Engineer: How does a small protein grip a surface where exposed backbone, greasy side chains and polar groups lie side by side? That is the problem posed by the Fimbria A protein of Enterobacterales.

The target reads: MKLSHVSLAALMAAATLSFGANAAAYEGNSGKVTFHGQVVDSPCNLAPGQDGMDVKVDFGQLSQSQLNNNQTTAQTFELKLQNCGLADGAGGKKTAEITFNSADQISGKNLLKTNGLATGLAIGITDITFGTPAAIAGLVDGDNTLVYTAVAQKADVATDVTPGDFSASTNFLISYK

Our 66-residue starting minibinder reads: SMMFRLVVDLSDYKDFSDKEILELLERIAEVAKKELERQGFKVLSQGFMKYDDEGWIYLWIERVNQ

In silico complex, binder last:
Amino acid sequence: MKLSHVSLAALMAAATLSFGANAAAYEGNSGKVTFHGQVVDSPCNLAPGQDGMDVKVDFGQLSQSQLNNNQTTAQTFELKLQNCGLADGAGGKKTAEITFNSADQISGKNLLKTNGLATGLAIGITDITFGTPAAIAGLVDGDNTLVYTAVAQKADVATDVTPGDFSASTNFLISYK
Amino acid sequence: SMMFRLVVDLSDYKDFSDKEILELLERIAEVAKKELERQGFKVLSQGFMKYDDEGWIYLWIERVNQ
Repeated sequence: MKLSHVSLAALMAAATLSFGANAAAYEGNSGKVTFHGQVVDSPCNLAPGQDGMDVKVDFGQLSQSQLNNNQTTAQTFELKLQNCGLADGAGGKKTAEITFNSADQISGKNLLKTNGLATGLAIGITDITFGTPAAIAGLVDGDNTLVYTAVAQKADVATDVTPGDFSASTNFLISYK
Repeated sequence: SMMFRLVVDLSDYKDFSDKEILELLERIAEVAKKELERQGFKVLSQGFMKYDDEGWIYLWIERVNQ
């Protein structure tokens, strides 16, 4: 209900920000240099090329026998914030929280479902509860690198992992105060 | 690649949790991504930020009609 009302308003707002005005008719214009940009009131910017929809963490090849023996495999990943200006106007610093979330969770387990041929595994993020804000410690003016740990594990202790490739994804929101 | 950014006014949603704001921004992003794909772009990734009464949706895109 809340989200459906918001979706309708969002559609109208997105339409007013038309995509076609900027690039639809135009590719490879040699002999002209065009500078584009936007000044916004955001404490930080995401680095270009950051993967916000897909947390693409390459676990490589995982041991089926280790996973089926209830061992986990961990891999770090990074989110990069650029040009942070964190002054709060009162001699302190703005703070921030990150919320990871996905509609593709395993119910009641705080784990992402996977896609692909492998079955029986799932992905978590150390110290993260999906849908719950987590504090971002140690932010500084300028550039920041946030490091998180993705963990591959059995989705259910009663169900063995089967081999194959896999992927999972999550979105995140960074909220400043 | 190109970066496309949307700014969303959140002033009517002050009681939304950060999870609810993220879900809202995700739904808006899905509409934008479908239209970008229809116009010949591929959406490579997205990111979301919130400050005060504003939400930001970042979409990194590339044209696929080459």

Analyst: Every structure and binding effect here is inferred by computation, not observed. Initially, the binder's second strand pairs with the target's backbone at Ile174 and Tyr176, while its helix lies across target Asn101 and Leu173.

Engineer: I'd welcome your opinion on whether p.Lys19Glu, p.Lys50Leu and p.Arg63Ala push the binder's affinity up or down.

Analyst: Far down, by prediction, with no reliable placement on the target. Binder Lys19 originally touches target Asn101 and Gly131, Lys50 pairs with the target strand, and Arg63 has no stable contact. Removing so much positive charge may matter, but the substitutions can't be judged separately.

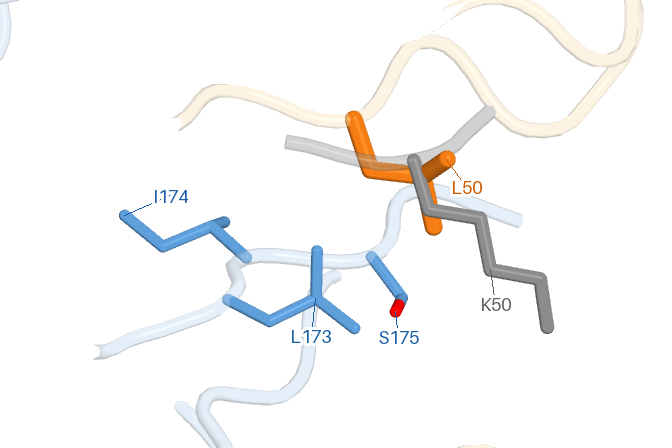
Binder p.Lys50Leu near target Leu173, Ile174 and Ser175, with the old side chain gray, the new one orange and target residues blue. Throughout, dashed lines are the polar contacts of just the one model drawn; the description keeps to bonds found in a majority of the models.

Engineer: Should p.Leu22Phe go into the affinity-maturation round?

Analyst: No; it is predicted to undermine binding, and the model can't settle on a pose. Binder Leu22 fits from the helix against target Asn101, Asn171, Phe172 and Leu173. Phenylalanine is also hydrophobic, so I infer that shape matters here.

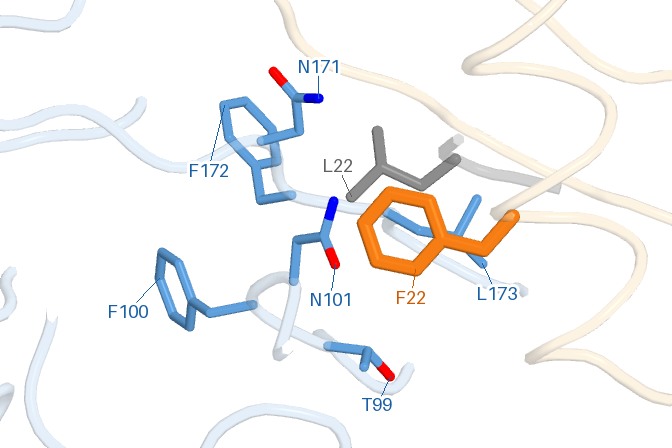
Binder p.Leu22Phe near target Asn101, Asn171, Phe172 and Leu173.

Engineer: If we introduced p.Asp18Glu, p.Glu20Asn and p.Met49Leu, should we expect improvement?

Analyst: No, expect a decline. The pose shifts, and binder Glu18 keeps a hydrogen bond to target Ser175 but loses Leu173. On the second strand, Leu49 misses target Cys44 and Asn45, which methionine reaches. Position 20 stays clear of the target. Either loss of packing could contribute.

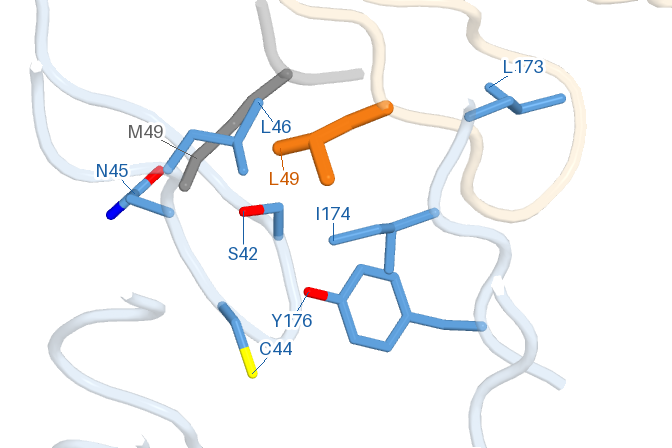
Binder p.Met49Leu near target Cys44, Asn45, Leu46 and Tyr176.

Engineer: Does p.Met49Gln alone push affinity up or down?

Analyst: Up, in the prediction, making this candidate the running best. Methionine only packs here, whereas binder Gln49 hydrogen-bonds to target Ser42, Tyr176 and the Cys44 backbone while still touching Leu46. A neutral amide of similar reach apparently satisfies polar groups that methionine cannot. The pose also shifts, bringing binder Phe4 against target Leu17.

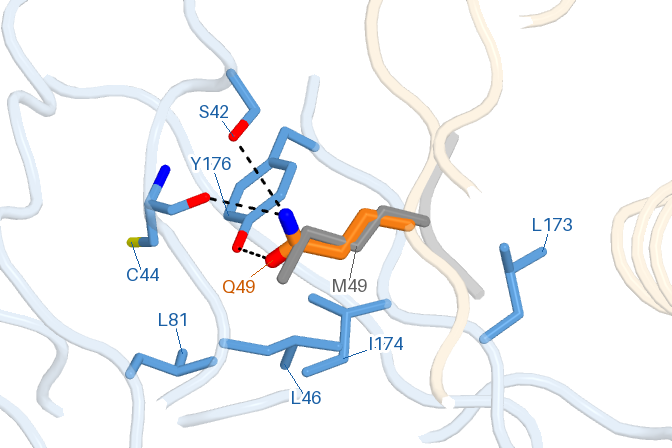
Binder p.Met49Gln near target Ser42, Cys44, Leu46 and Tyr176.

Engineer: Do p.Leu6Ile, p.Asp12Glu and p.Gln49Met belong in the maturation round?

Analyst: No; predicted binding weakens. Binder Met49 recovers its old packing but gives up glutamine's hydrogen bonds, while Ile6 and Glu12 make no lasting contact. The shifted pose gains and loses contacts elsewhere too. The decline fits a preference for Gln49, which we keep.

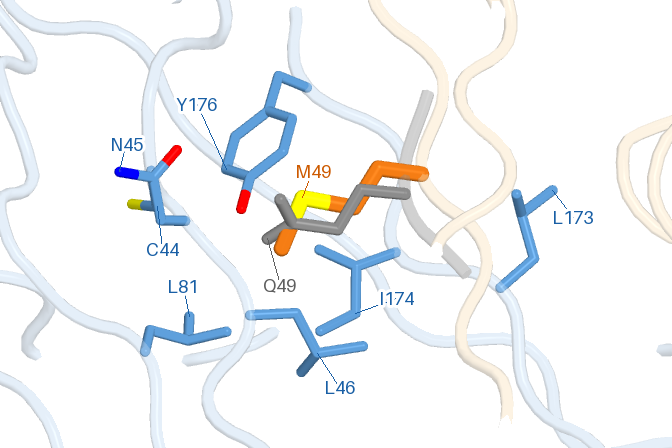
Binder p.Gln49Met near target Cys44, Asn45, Leu46 and Tyr176.

Engineer: Would p.Phe4Met, p.Asp18Asn, p.Glu23Asp and p.Glu54Met improve the binder?

Analyst: No, expect no meaningful change, so the running best stands. Binder Asn18 replaces a like-charge encounter with target Glu97 by a hydrogen bond. However, Met4 loses target Leu17, Met54 only grazes Val40, and Asp23 drops a faint contact with Asn101. Gains and losses may cancel.

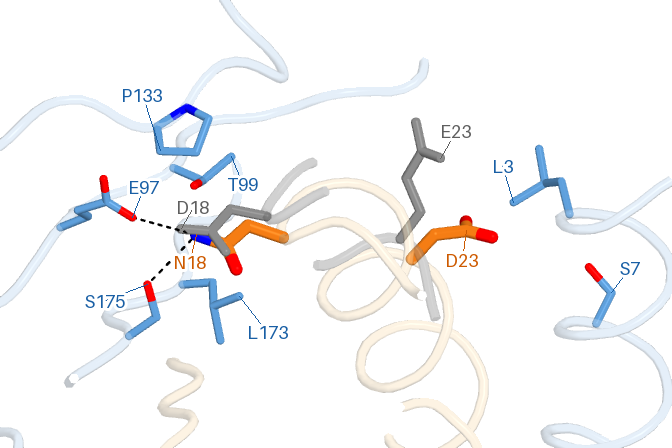
Binder p.Asp18Asn and p.Glu23Asp, with target Glu97, Pro133, Leu173 and Ser175.

Engineer: Which way do p.Glu23Trp, p.Arg27Lys and p.Phe48Leu move affinity?

Analyst: Sharply down, the model suggests, and no credible complex emerges. Binder positions 23 and 27 have little or no contact beforehand, but Phe48 covers target Asn171, Phe172 and Leu173 and pairs with the Ile174 backbone. Losing its ring is a plausible cause, though the bulky new tryptophan could also interfere.

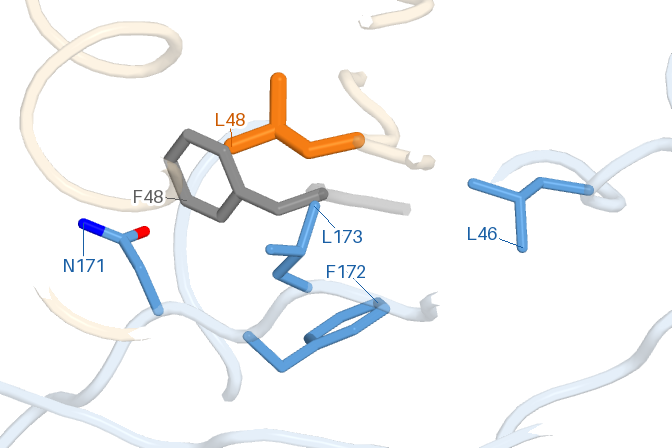
Binder p.Phe48Leu near target Asn171, Phe172 and Leu173.

Engineer: Should we take p.Phe4Leu, p.Val8Ile, p.Ser45Asn and p.Gln49Glu forward?

Analyst: No; predicted binding falls steeply, leaving the pose uncertain. Glutamate resembles binder Gln49 in shape, but it would put a charge beside target Cys44 and cannot donate a hydrogen bond as the amide can. That is only a suspicion, since binder Phe4 on target Leu17, Ser45 near Met53 and the noncontacting Val8 change too.

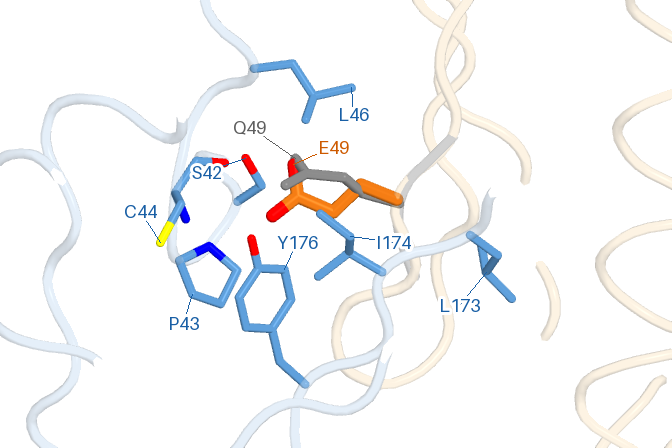
Binder p.Gln49Glu, overlaid on the earlier pose, near target Ser42, Cys44 and Tyr176.

Engineer: With p.Tyr51Glu, p.Glu54Asn and p.Trp60Asp, should we expect a better binder?

Analyst: Yes, improvement is expected, and all become part of the running best. Binder Glu51 retains tyrosine's packing on target Pro43, Lys94 and Tyr176 and adds a salt bridge to Lys94. On the third strand, Asp60 gives up target Leu46 and Ala47 but touches Met53 and hydrogen-bonds to the Gly49 backbone; Asn54 merely brushes Val40. As the pose shifts, binder Arg5 also pairs with target Asp41. Better charge matching may explain the shared gain.

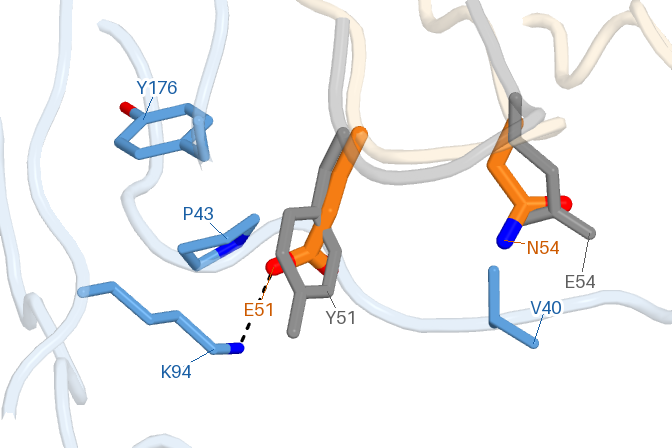
Binder p.Tyr51Glu and p.Glu54Asn, with target Val40, Pro43, Lys94 and Tyr176.

Engineer: What is your reading of p.Arg5Lys, p.Val7Pro, p.Gly47Ala and p.Tyr58Phe: up or down?

Analyst: Predicted affinity goes up, so the running best takes these on. Binder Lys5, on the first strand, keeps the salt bridge to target Asp41 and hydrogen-bonds to Ser42 and Asn45. Phe58 loses tyrosine's bond to Ser42 but packs against Leu46 and Met53. Ala47 adds a methyl against target Met53 and Phe172, where glycine hardly reaches, and Pro7 has no steady partner in this shifted pose. Snugger packing may help, though no substitution is isolated.

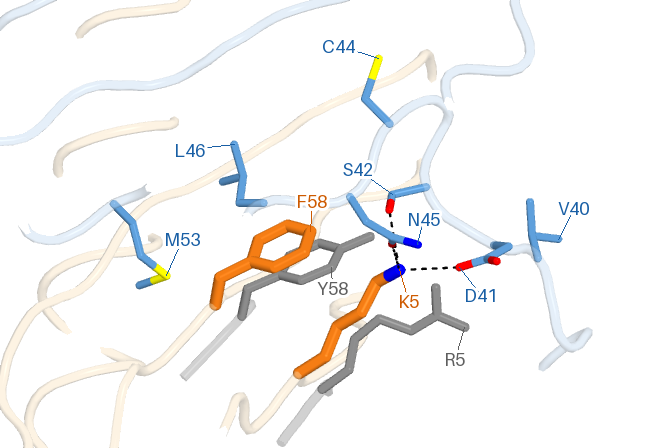
Binder p.Tyr58Phe and p.Arg5Lys, with target Asp41, Ser42, Asn45, Leu46 and Met53.

Engineer: Should p.Phe4His, p.Leu22Lys, p.Glu26Asp and p.Leu36Ala enter the round?

Analyst: No; they are predicted to damage binding badly, and no dependable pose remains. Binder Phe4 and Leu36 only skim the target. More tellingly, Lys22 would bring charge against target Phe172 and Leu173, and the shorter Asp26 might miss the hydrogen bond Glu26 makes to Asn171.

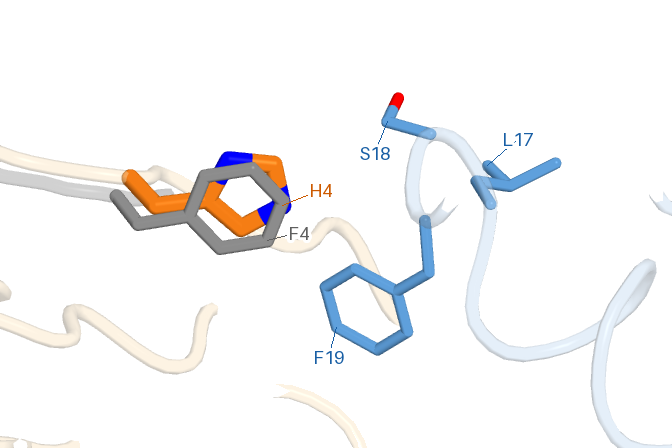
Binder p.Phe4His, overlaid on the earlier pose, near target Leu17, Ser18 and Phe19.

Engineer: If we made p.Phe4Arg, p.Phe41Tyr and p.Ser45Ala, would the binder improve?

Analyst: Yes, improvement is expected, and this candidate becomes the running best. Binder Ala45, on the second strand, keeps serine's contact with target Asp54 and adds Met53, a reasonable neighbour for a methyl. Arg4 loses a faint touch on target Leu17 and Ser18, and position 41 stays out of contact. These small differences don't fully explain the gain.

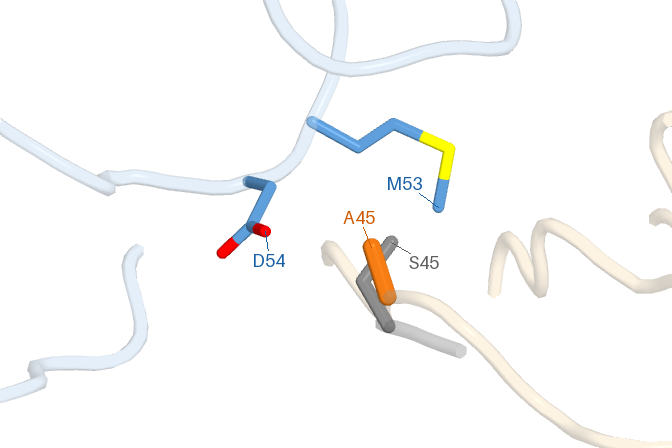
Binder p.Ser45Ala near target Met53 and Asp54.

Engineer: Do p.Leu22Val, p.Leu24Arg, p.Leu44Asn and p.Gln46Glu raise or lower affinity?

Analyst: They lower it greatly in the prediction, and the binder finds no convincing position. Valine may underfill binder Leu22's site, while Arg24 puts charge where leucine meets target Val6. Binder Gln46's hydrogen bond to target Asn171 is also at risk; Leu44 only brushes Asp54. Several causes are possible.

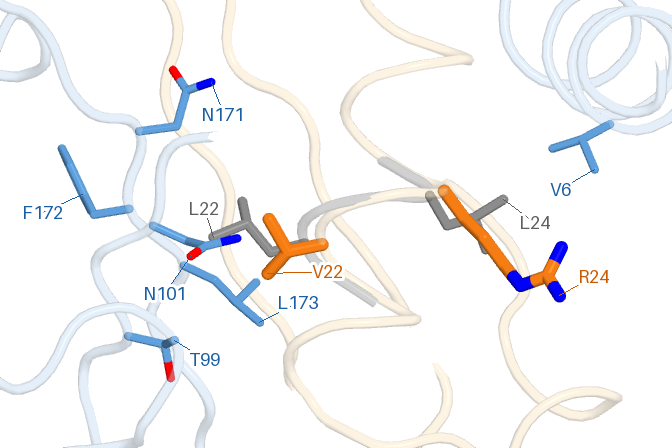
Binder p.Leu22Val and p.Leu24Arg, overlaid on the earlier pose, with target Val6, Asn101, Phe172 and Leu173.

Engineer: Are p.Asp18Tyr, p.Ala45Val, p.Gln49Asn and p.Phe58Lys worth including?

Analyst: No; computed binding is much poorer, without a trustworthy pose. Binder Asn49 keeps the amide but may be too short to bridge target Cys44 and Tyr176. Lys58 sets a charge by target Leu46, while Tyr18 and Val45 add bulk near Pro133 and Met53, respectively. Any of these might be responsible.

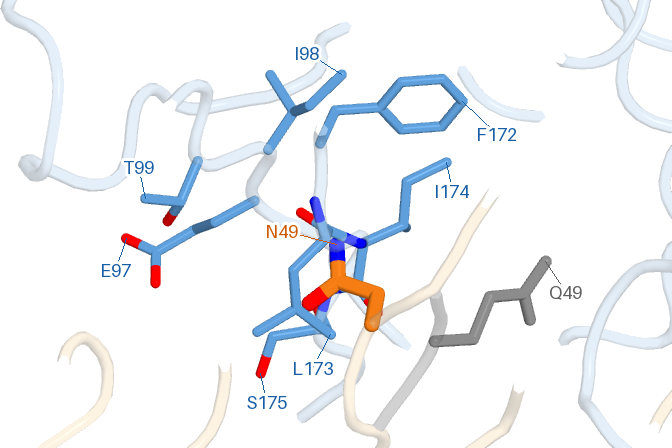
Binder p.Gln49Asn, overlaid on the earlier pose, with target Phe172, Leu173, Ile174 and Ser175.

Engineer: Should we expect improvement from p.Leu22Met, p.Glu26Gly, p.Phe48Trp and p.Trp56Arg?

Analyst: No, expect a large decline, with the complex left unresolved. Binder positions 22 and 48 both change shape around target Leu173. Gly26 removes the side chain that bonds to target Asn171, and Arg56 replaces a broad ring lying along target Val40 through Pro43. With so much disturbed, I can't assign blame.

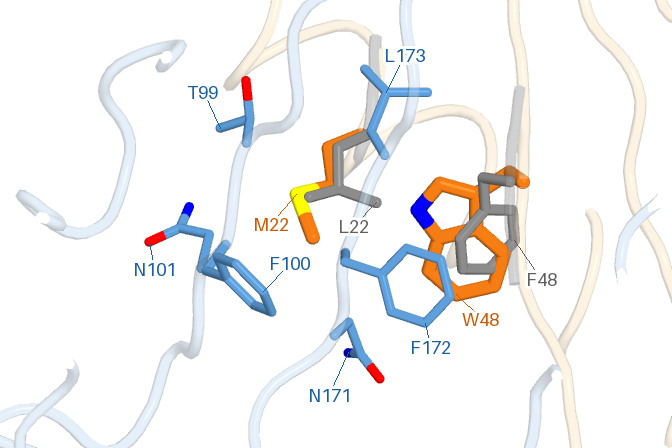
Binder p.Leu22Met and p.Phe48Trp, with target Asn101, Asn171, Phe172 and Leu173.

Engineer: And p.Ala47Asp, p.Phe48Met and p.Lys50Glu: up or down?

Analyst: Far down, as modelled, with no secure pose. All sit on the binder's pairing strand. Asp47 would press a charge against target Met53 and Phe172, Met48 removes the ring on Leu173, and Glu50 reverses the charge where the backbone bonds to Ile174 and Tyr176. Together they may unseat the strand.

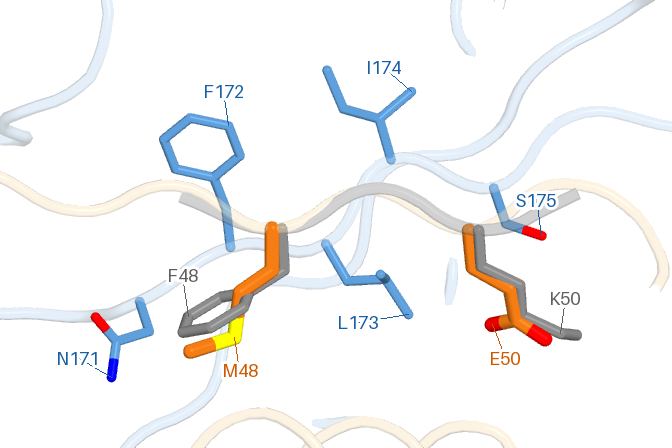
Binder p.Phe48Met and p.Lys50Glu, overlaid on the earlier pose, with target Asn171 through Ser175.

Engineer: Which candidate is best overall?

Analyst: The one completed by p.Phe4Arg, p.Phe41Tyr and p.Ser45Ala, which inherits Gln49 and the accepted groups containing Glu51 and Lys5. It is predicted to bind far better than the start, with a confidently modelled interface.

Its sequence is: SMMRKLPVDLSDYKDFSDKEILELLERIAEVAKKELERQGYKVLAQAFQKEDDNGWIFLDIERVNQ

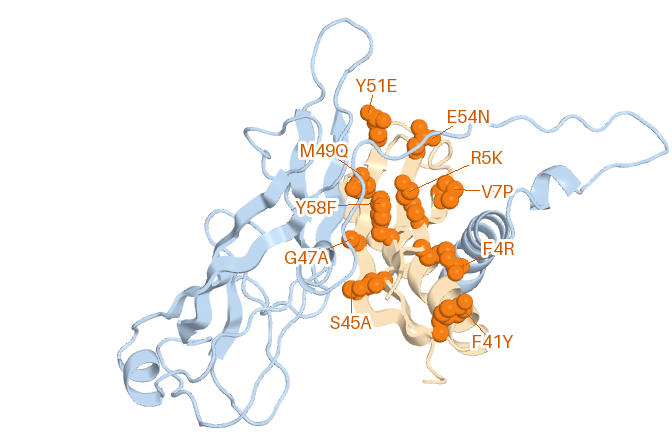
The whole final complex, with the target pale blue, the binder pale orange and side chains that differ from the start as orange spheres.

Engineer: So what does this target want from a binder?

Analyst: The predictions favor a strand that pairs, through binder Phe48 and Lys50, with the target backbone at Phe172, Ile174 and Tyr176. Binder Leu22 and Phe48 supply hydrophobic packing around target Leu173, while Glu26 and Gln46 hydrogen-bond to Asn171. Position 49 favors a long, neutral amide reaching target Cys44 and Tyr176. The evidence is clearest for Gln49 over methionine and Leu22 over phenylalanine, the substitutions tested alone.

Grouped results also favor complementary charges, with binder Glu51 by target Lys94 and Lys5 by Asp41. They support small nonpolar side chains at binder 45 and 47 against target Met53, and keeping the rings of Trp56 and Phe58 on the target loop from Val40 to Leu46. They argue against reshaping binder 22 or 48, shortening 26 or 49, or putting charge into hydrophobic contacts.